The target is the Co-chaperone DjlA N-terminal domain-containing protein from Flavobacteriales.

Target sequence: MKSEQANWTKSELQTYILLLCANADSIETEEEIGLIKTKTNKEIFDKMYQEFSADTEEESLEKIQDNLVELEYSHKELTELRREMFEVFFSDKKFSMMENTLDKILDNILY

Starting minibinder sequence: SRYMTILVLIVKLFAKILNPDLYRRATKQANKVFKDPSVKNLEELLKIFEEAKEKHKDDPDIMEGLYILEAMAKEAIANQ

Predicted structure:
Amino acid sequence: MKSEQANWTKSELQTYILLLCANADSIETEEEIGLIKTKTNKEIFDKMYQEFSADTEEESLEKIQDNLVELEYSHKELTELRREMFEVFFSDKKFSMMENTLDKILDNILY
Amino acid sequence: SRYMTILVLIVKLFAKILNPDLYRRATKQANKVFKDPSVKNLEELLKIFEEAKEKHKDDPDIMEGLYILEAMAKEAIANQ
Repeated sequence: MKSEQANWTKSELQTYILLLCANADSIETEEEIGLIKTKTNKEIFDKMYQEFSADTEEESLEKIQDNLVELEYSHKELTELRREMFEVFFSDKKFSMMENTLDKILDNILY
Repeated sequence: SRYMTILVLIVKLFAKILNPDLYRRATKQANKVFKDPSVKNLEELLKIFEEAKEKHKDDPDIMEGLYILEAMAKEAIANQ
């Protein structure tokens, strides 16, 4: 019997992870939610939003880790997931938290 | 905080595409940062990112992610 925490599809896991990213500063925006909705469907979004809203951060990380172990992701799939996480995370609401970080990225690339 | 949780999660996802030694070490250090996001633990994580940059410098997708992870960890240190 698989555990409750390791029974998501890849689409469900992706949606959950993106919801975590959208809530990095505890303020989600319509822009961030809209981005997530373009990557999934209403049924999956509603299910994962409800579950995410009830979970603590520690529960969230455990659920994600368990499903990542169970689901076999290719290198390409992980790269795509990472880029989608950054797209949500770096949306307009997250810019002020990341202002110093952006400067450091530019310094590292240009130097 | 959720910032730290996201940092740790991205590290773990990235670790899966690194070589096996970096995977093990990055995952272990990410767990330490999750439980104790101190400057010391974040600096140890940054050392692993530097090593990964050398090993993966020919992969622009990995390098982009490592620069962003580095920036996130440095921001966390700066806000201590």

Every structure and outcome here is a computed prediction, not a laboratory measurement.

## Trial 1: V39K

Relative to the starting design, V39K was predicted to bind about the same. Position 39 lay in the binder's third helix, where neither valine nor lysine kept a consistent contact with the target, which probably explains why the added charge mattered little. The starting design remained the template, the best design so far and the basis for the next trial.

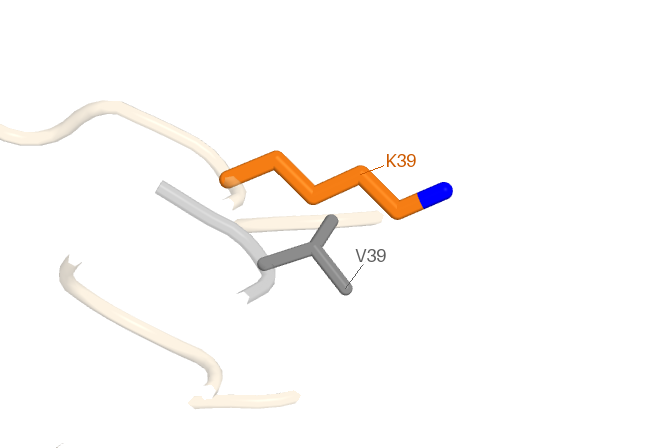
V39K, with the old side chain gray and the new one orange; target residues, blue in close-ups, are too distant to be drawn here. Dashes in these pictures mark polar contacts in a single prediction; a bond that most other predictions lack is treated as absent in the text.

## Trial 2: I10G

Judged against the template, I10G conferred improved predicted binding and was carried forward. Isoleucine in the binder's first helix had rested against target M85 and F86, whereas glycine only grazed M85. Elsewhere, binder K16 gained a hydrogen bond to the backbone of target L68 and binder I62 met target H75, though binder L13 left target M85. Removing the side chain may have relieved crowding and let the binder settle differently.

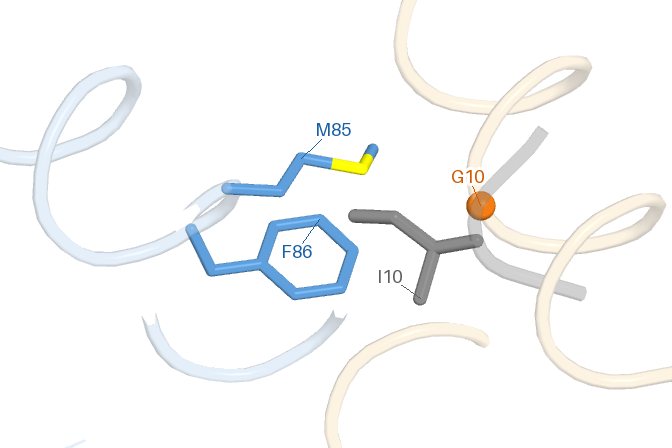
I10G beside target M85 and F86.

## Trial 3: I17Q

For I17Q, predicted binding was higher, and the replacement entered the template. Glutamine preserved this first-helix position's contacts with target H75 and L78 while adding hydrogen bonds to T79 and the backbone of H75. Binder F14 lost contact with target R82. This partly polar patch seemed a poor match for a branched hydrophobic side chain, although the comparison could not separate the removal of isoleucine from the addition of hydrogen bonds.

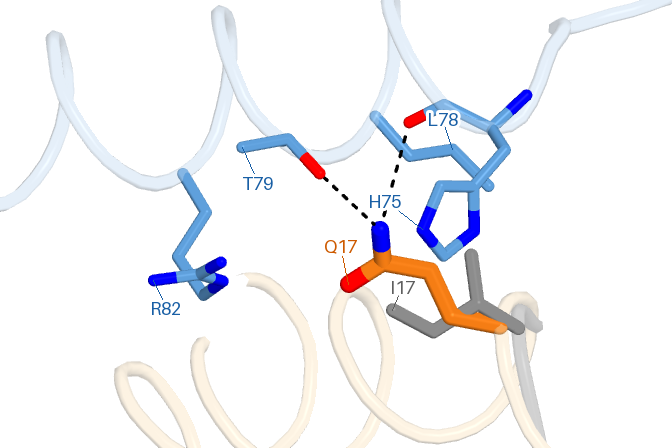
I17Q with target H75, L78, T79 and R82.

## Trial 4: R2K

The modeled complex suggested that R2K left binding essentially unchanged, so the template kept arginine. In the binder's N-terminal loop, R2 had contacted target L20, N23 and A24, with a hydrogen bond to the N23 backbone and a salt bridge to E57. Lysine lay against target A24 and E57 and hydrogen-bonded to S26. Arginine's particular bonding pattern therefore appeared dispensable, at least with another long, positive side chain in its place.

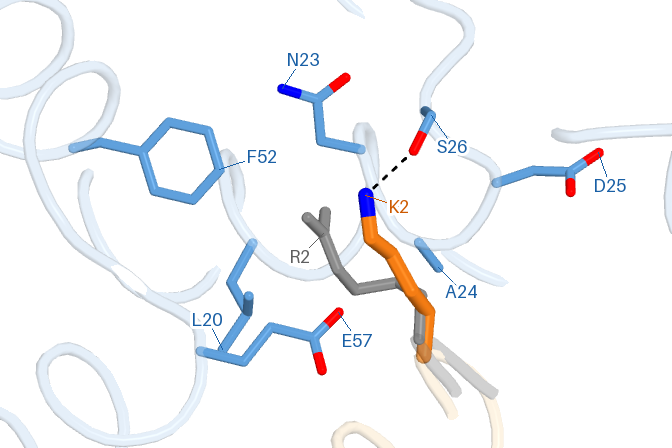
R2K with nearby target residues, including N23, A24, S26 and E57.

## Trial 5: Y67F

With Y67F, the binder was predicted to perform like the template, and the replacement was set aside. The ring, on the binder's fourth helix, exchanged its contact with target I105 for one with N108, while binder I68 shifted from target L102 to I105. Tyrosine's hydroxyl group seemed to offer no net benefit.

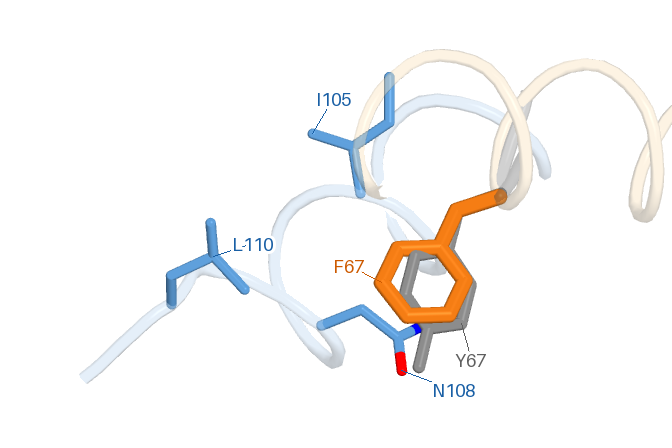
Y67F near target I105, N108 and L110.

## Trial 6: Q17G

Relative to the template, Q17G was expected to bind about equally well, and glutamine stayed. Glycine gave up the hydrogen bonds to target H75 and T79 and only brushed L78 and R82. Meanwhile, binder L13 reached target M85 and formed a backbone hydrogen bond to target R82, possibly compensating. Since glycine matched glutamine, the gain in trial 3 may have owed more to losing isoleucine than to the amide's bonds.

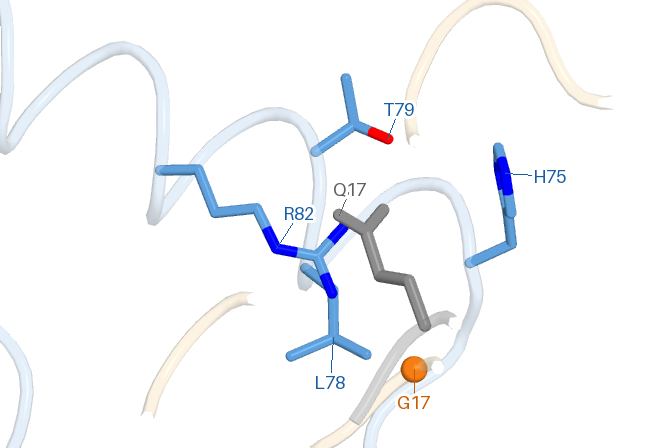
Q17G with target H75, L78, T79 and R82.

## Trial 7: L9V

Judged against the template, L9V improved computed binding and was kept. Both side chains reached from the first helix to the same hydrophobic target residues, I17, I64 and M85. With valine, binder V8 and K12 gained contact with target L61 and binder I6 with target A24, while binder Y3 and T5 lost some packing. The shorter side chain plausibly let the helix seat better while still occupying the pocket.

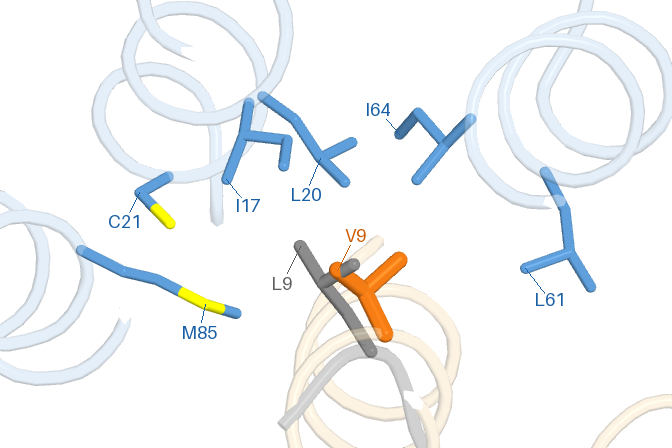
L9V among target I17, L20, C21, L61, I64 and M85.

## Trial 8: K12F

For K12F, predicted binding held steady, and the template retained lysine. This first-helix residue had lain along target L61 and hydrogen-bonded to Q65. Phenylalanine contacted both but could not supply that bond. Packing by the ring may have offset the lost polar interaction.

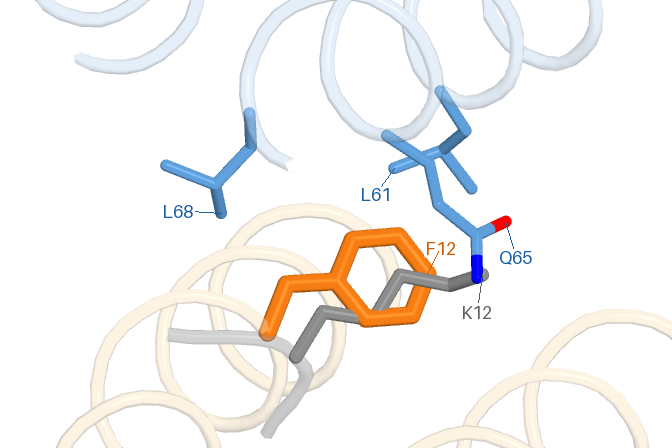
K12F beside target L61, Q65 and L68.

## Trial 9: K16L

The modeled complex suggested that K16L made no appreciable difference to binding, and it was not adopted. Leucine maintained the first helix's contacts with target L68 and L78 but lost lysine's hydrogen bond to the L68 backbone. Lysine's useful feature here may have been its hydrocarbon stem, which leucine could imitate.

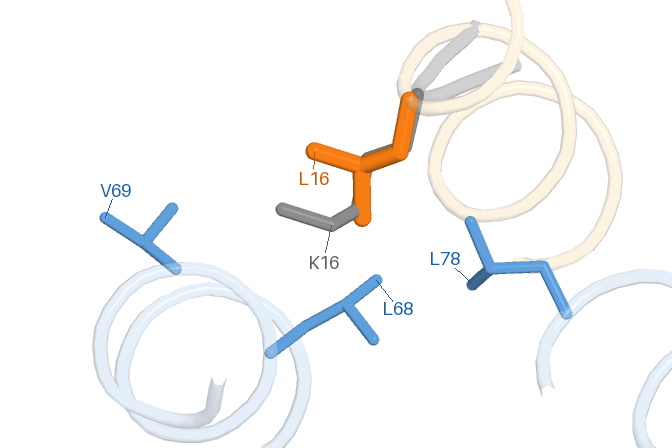
K16L with target L68, V69 and L78.

## Trial 10: Y67I

With Y67I, the binder was predicted to outperform the template and took its place. Tyrosine had contacted target I105 and N108, whereas isoleucine met only I105, and nearby binder A71 drew away from target T101. Because phenylalanine had been neutral earlier, a compact aliphatic group may have suited the surface at target I105 better than a ring. No new contact accounted for the gain.

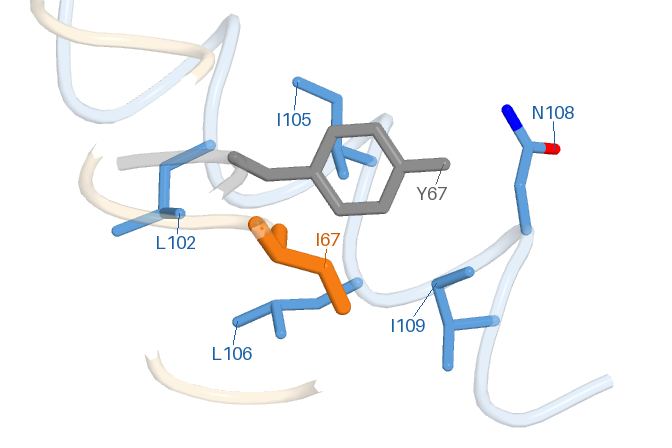
Y67I near target L102, I105, L106, N108 and I109.

## Trial 11: I6M

Relative to the template, I6M was predicted to bind worse and was dropped. Isoleucine in the first helix had nestled among target L20, C21, A24, M85 and F89. Methionine reached F86 but let go of L20 and M85. Binder V9 also lost target M85, and binder R2 traded its hydrogen bonds with target N23 and A24 for one with E57. A branched side chain apparently fitted this hollow better than a longer, flexible one.

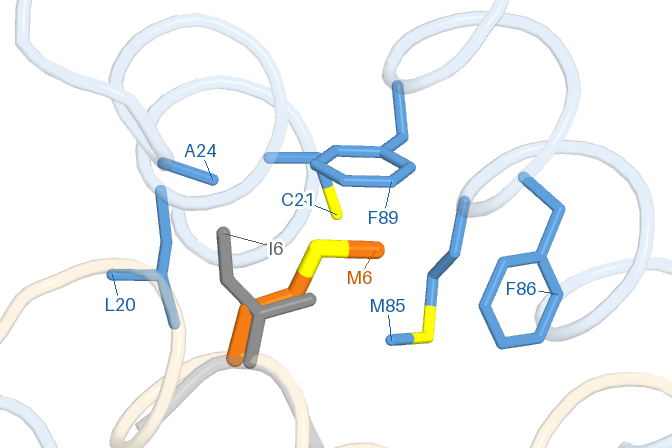
I6M among target L20, C21, A24, M85, F86 and F89.

## Trial 12: V9W

Judged against the template, V9W greatly diminished predicted binding, so valine stayed. Tryptophan kept contact with target I64 but left I17 and M85, lying instead against L20, S60 and L61. Binder R2 lost its packing against target L20 and E57 and its backbone hydrogen bond with A24. The indole was probably too large for the pocket that valine had occupied.

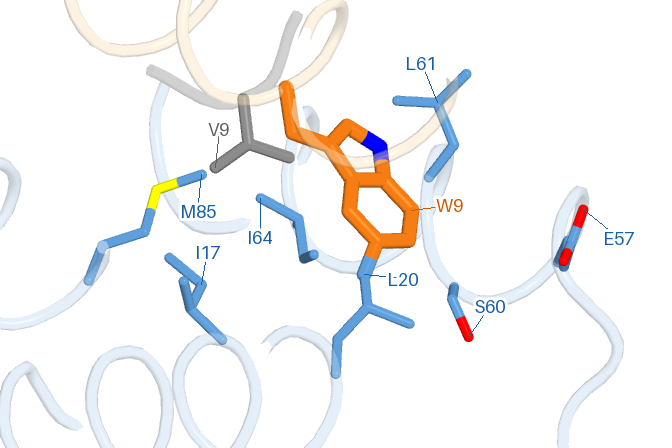
V9W with target residues including I17, L20, S60, L61, I64 and M85.

## Trial 13: A71R

For A71R, computed binding was about level, and the template kept alanine. Arginine turned a glancing contact between the fourth helix and target T101 into a fuller one, but found no hydrogen bond or salt bridge. Extra contact at this spot appeared to be worth little.

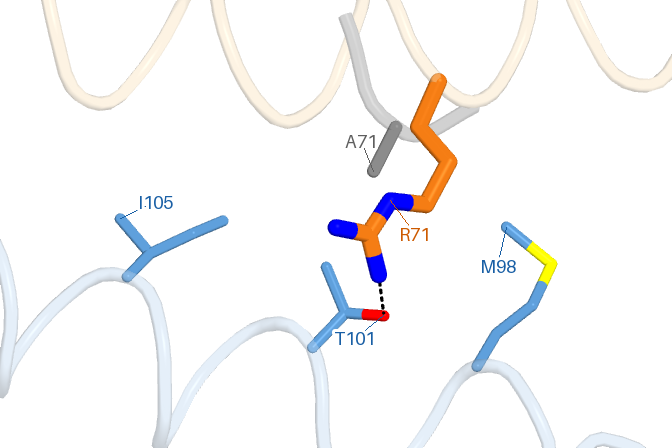
A71R near target M98, T101 and I105.

## Trial 14: D61Y

The modeled complex suggested that D61Y loosened binding sharply, and it was discarded. Aspartate in the fourth helix had formed a salt bridge with target R83. Tyrosine preserved the contact with target T79 and the backbone hydrogen bond to R82, but could only lean against R83. Losing the negative charge beside these arginines was the likeliest cause, although binder R2 also lost its backbone bond with target A24.

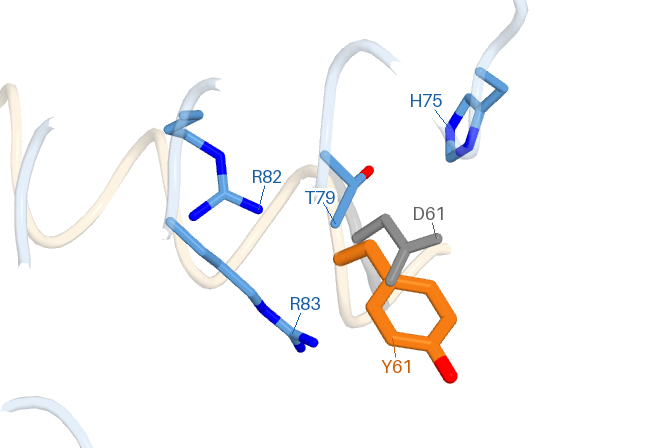
D61Y with target H75, T79, R82 and R83.

## Trial 15: F34M

With F34M, the binder was predicted to underperform the template, which kept phenylalanine. From the second helix, the ring had spanned target E58 and L61, while methionine reached only L61. Binder K12 lost target L61, and binder T5 lost its hydrogen bond to target E57, although binder R2 gained a salt bridge there. Hydrophobic character alone seemed unable to replace the ring's broad face.

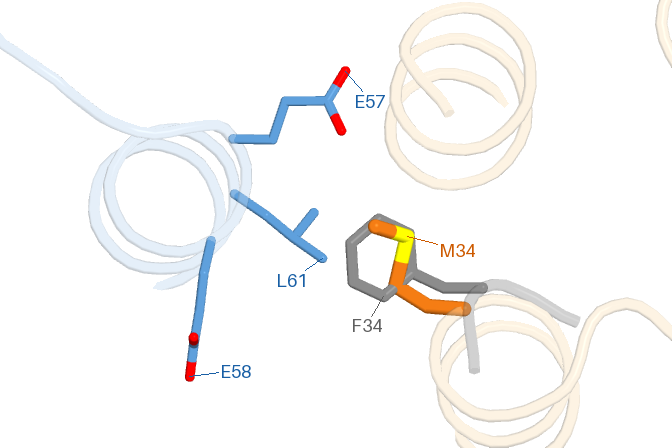
F34M beside target E57, E58 and L61.

## Trial 16: V9L

Relative to the template, V9L was predicted to bind far worse, and valine was retained. Leucine contacted target I64 and M85 but not I17, and binder I6 came away from target A24 and M85. Together with trials 7 and 12, this suggested a tight size limit. The penalty exceeded the earlier gain from L9V; the template now carried Y67I, but the contacts did not establish why the sizes differed.

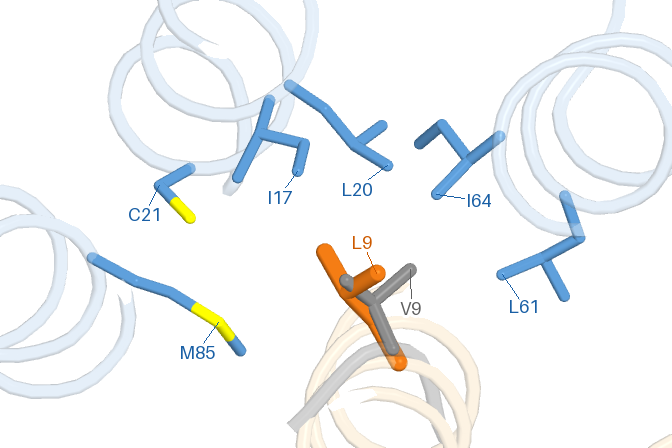
V9L among target I17, L20, C21, L61, I64 and M85.

## Trial 17: E75D

Judged against the template, E75D conferred diminished predicted binding and was left out. Glutamate in the fourth helix had only skimmed target M97. Aspartate made fuller contact with it, and binder R2 gained a salt bridge to target E57. These added contacts did not explain the decline; aspartate's lower helix propensity was one possible cause.

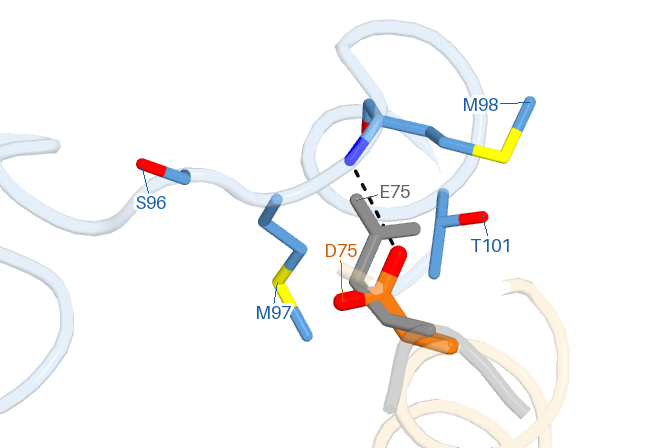
E75D near target S96, M97, M98 and T101.

## Trial 18: S1I

For S1I, predicted binding was much lower, so serine remained. At the binder's N terminus, serine had made light contact with target A24, D25 and E57, of which isoleucine grazed only E57. Target A24 also lost its backbone bond with binder R2 and its contact with binder I6, despite gains elsewhere for binder L13 and M72. A bulky hydrophobic group in these acidic surroundings may have unsettled the binder's terminal loop.

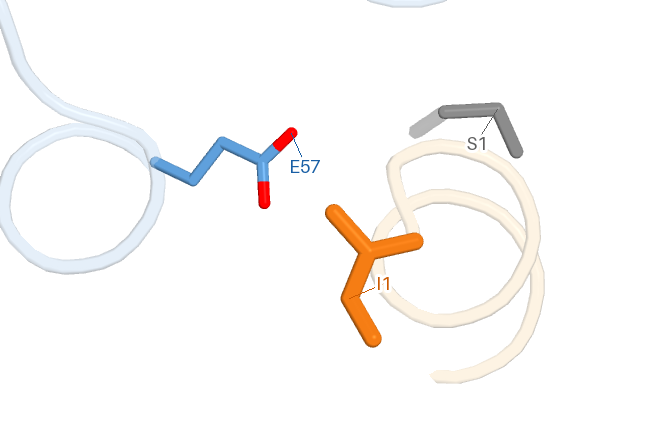
S1I near target E57, with the old binder laid onto the new pose.

## Trial 19: F34Q

The modeled complex suggested that F34Q loosened binding, and the template stood. Like methionine, glutamine held target L61 but lost E58, and binder K12 again left target L61. Binder I68 also lost target F90. Similar outcomes for polar and nonpolar flexible side chains pointed to the ring's shape as the valuable feature.

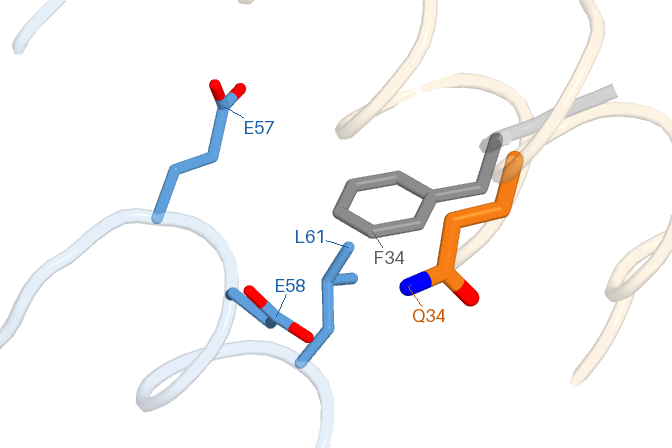
F34Q beside target E57, E58 and L61.

## The best design and what the target favors

The best design carried L9V, I10G, I17Q and Y67I. It was predicted to bind far better than the start, with a confidently modeled interface.

Final sequence: SRYMTILVVGVKLFAKQLNPDLYRRATKQANKVFKDPSVKNLEELLKIFEEAKEKHKDDPDIMEGLIILEAMAKEAIANQ

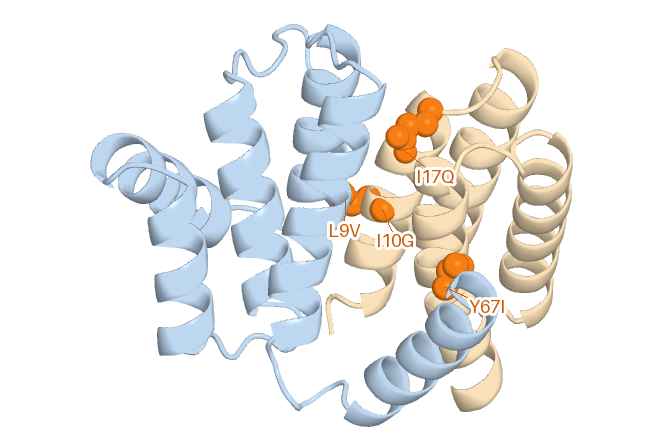
The whole final complex, with the target pale blue, the binder pale orange and the side chains that differ from the start as orange spheres.

The predictions favored compact side chains where the binder's first helix met the target's hydrophobic surface: isoleucine at position 6 against target L20, C21, M85 and F89, valine at 9 against target I17, I64 and M85, and glycine at 10 beside target M85. On the other helices, they favored phenylalanine at 34 across target E58 and L61, aspartate at 61 paired with target R83, and isoleucine over an aromatic ring at 67 against target I105. Binder E64 also paired with target R82 and R83, and binder I68, L69 and M72 covered the patch formed by target F86, F89 and F90, but these positions were not varied.

Binder positions 2, 12, 16, 39 and 71 tolerated the replacement tried at each, and position 17 accepted glutamine or glycine. The largest predicted losses came from enlarging position 9, replacing the charge at 61 with tyrosine, or putting isoleucine at the N terminus. The predictions also argued against methionine at 6, isoleucine at 10 or 17, flexible side chains at 34 and aspartate at 75. Overall, they favored hydrophobic groups sized to their pockets, a small polar first residue and a negative charge facing the target's arginines.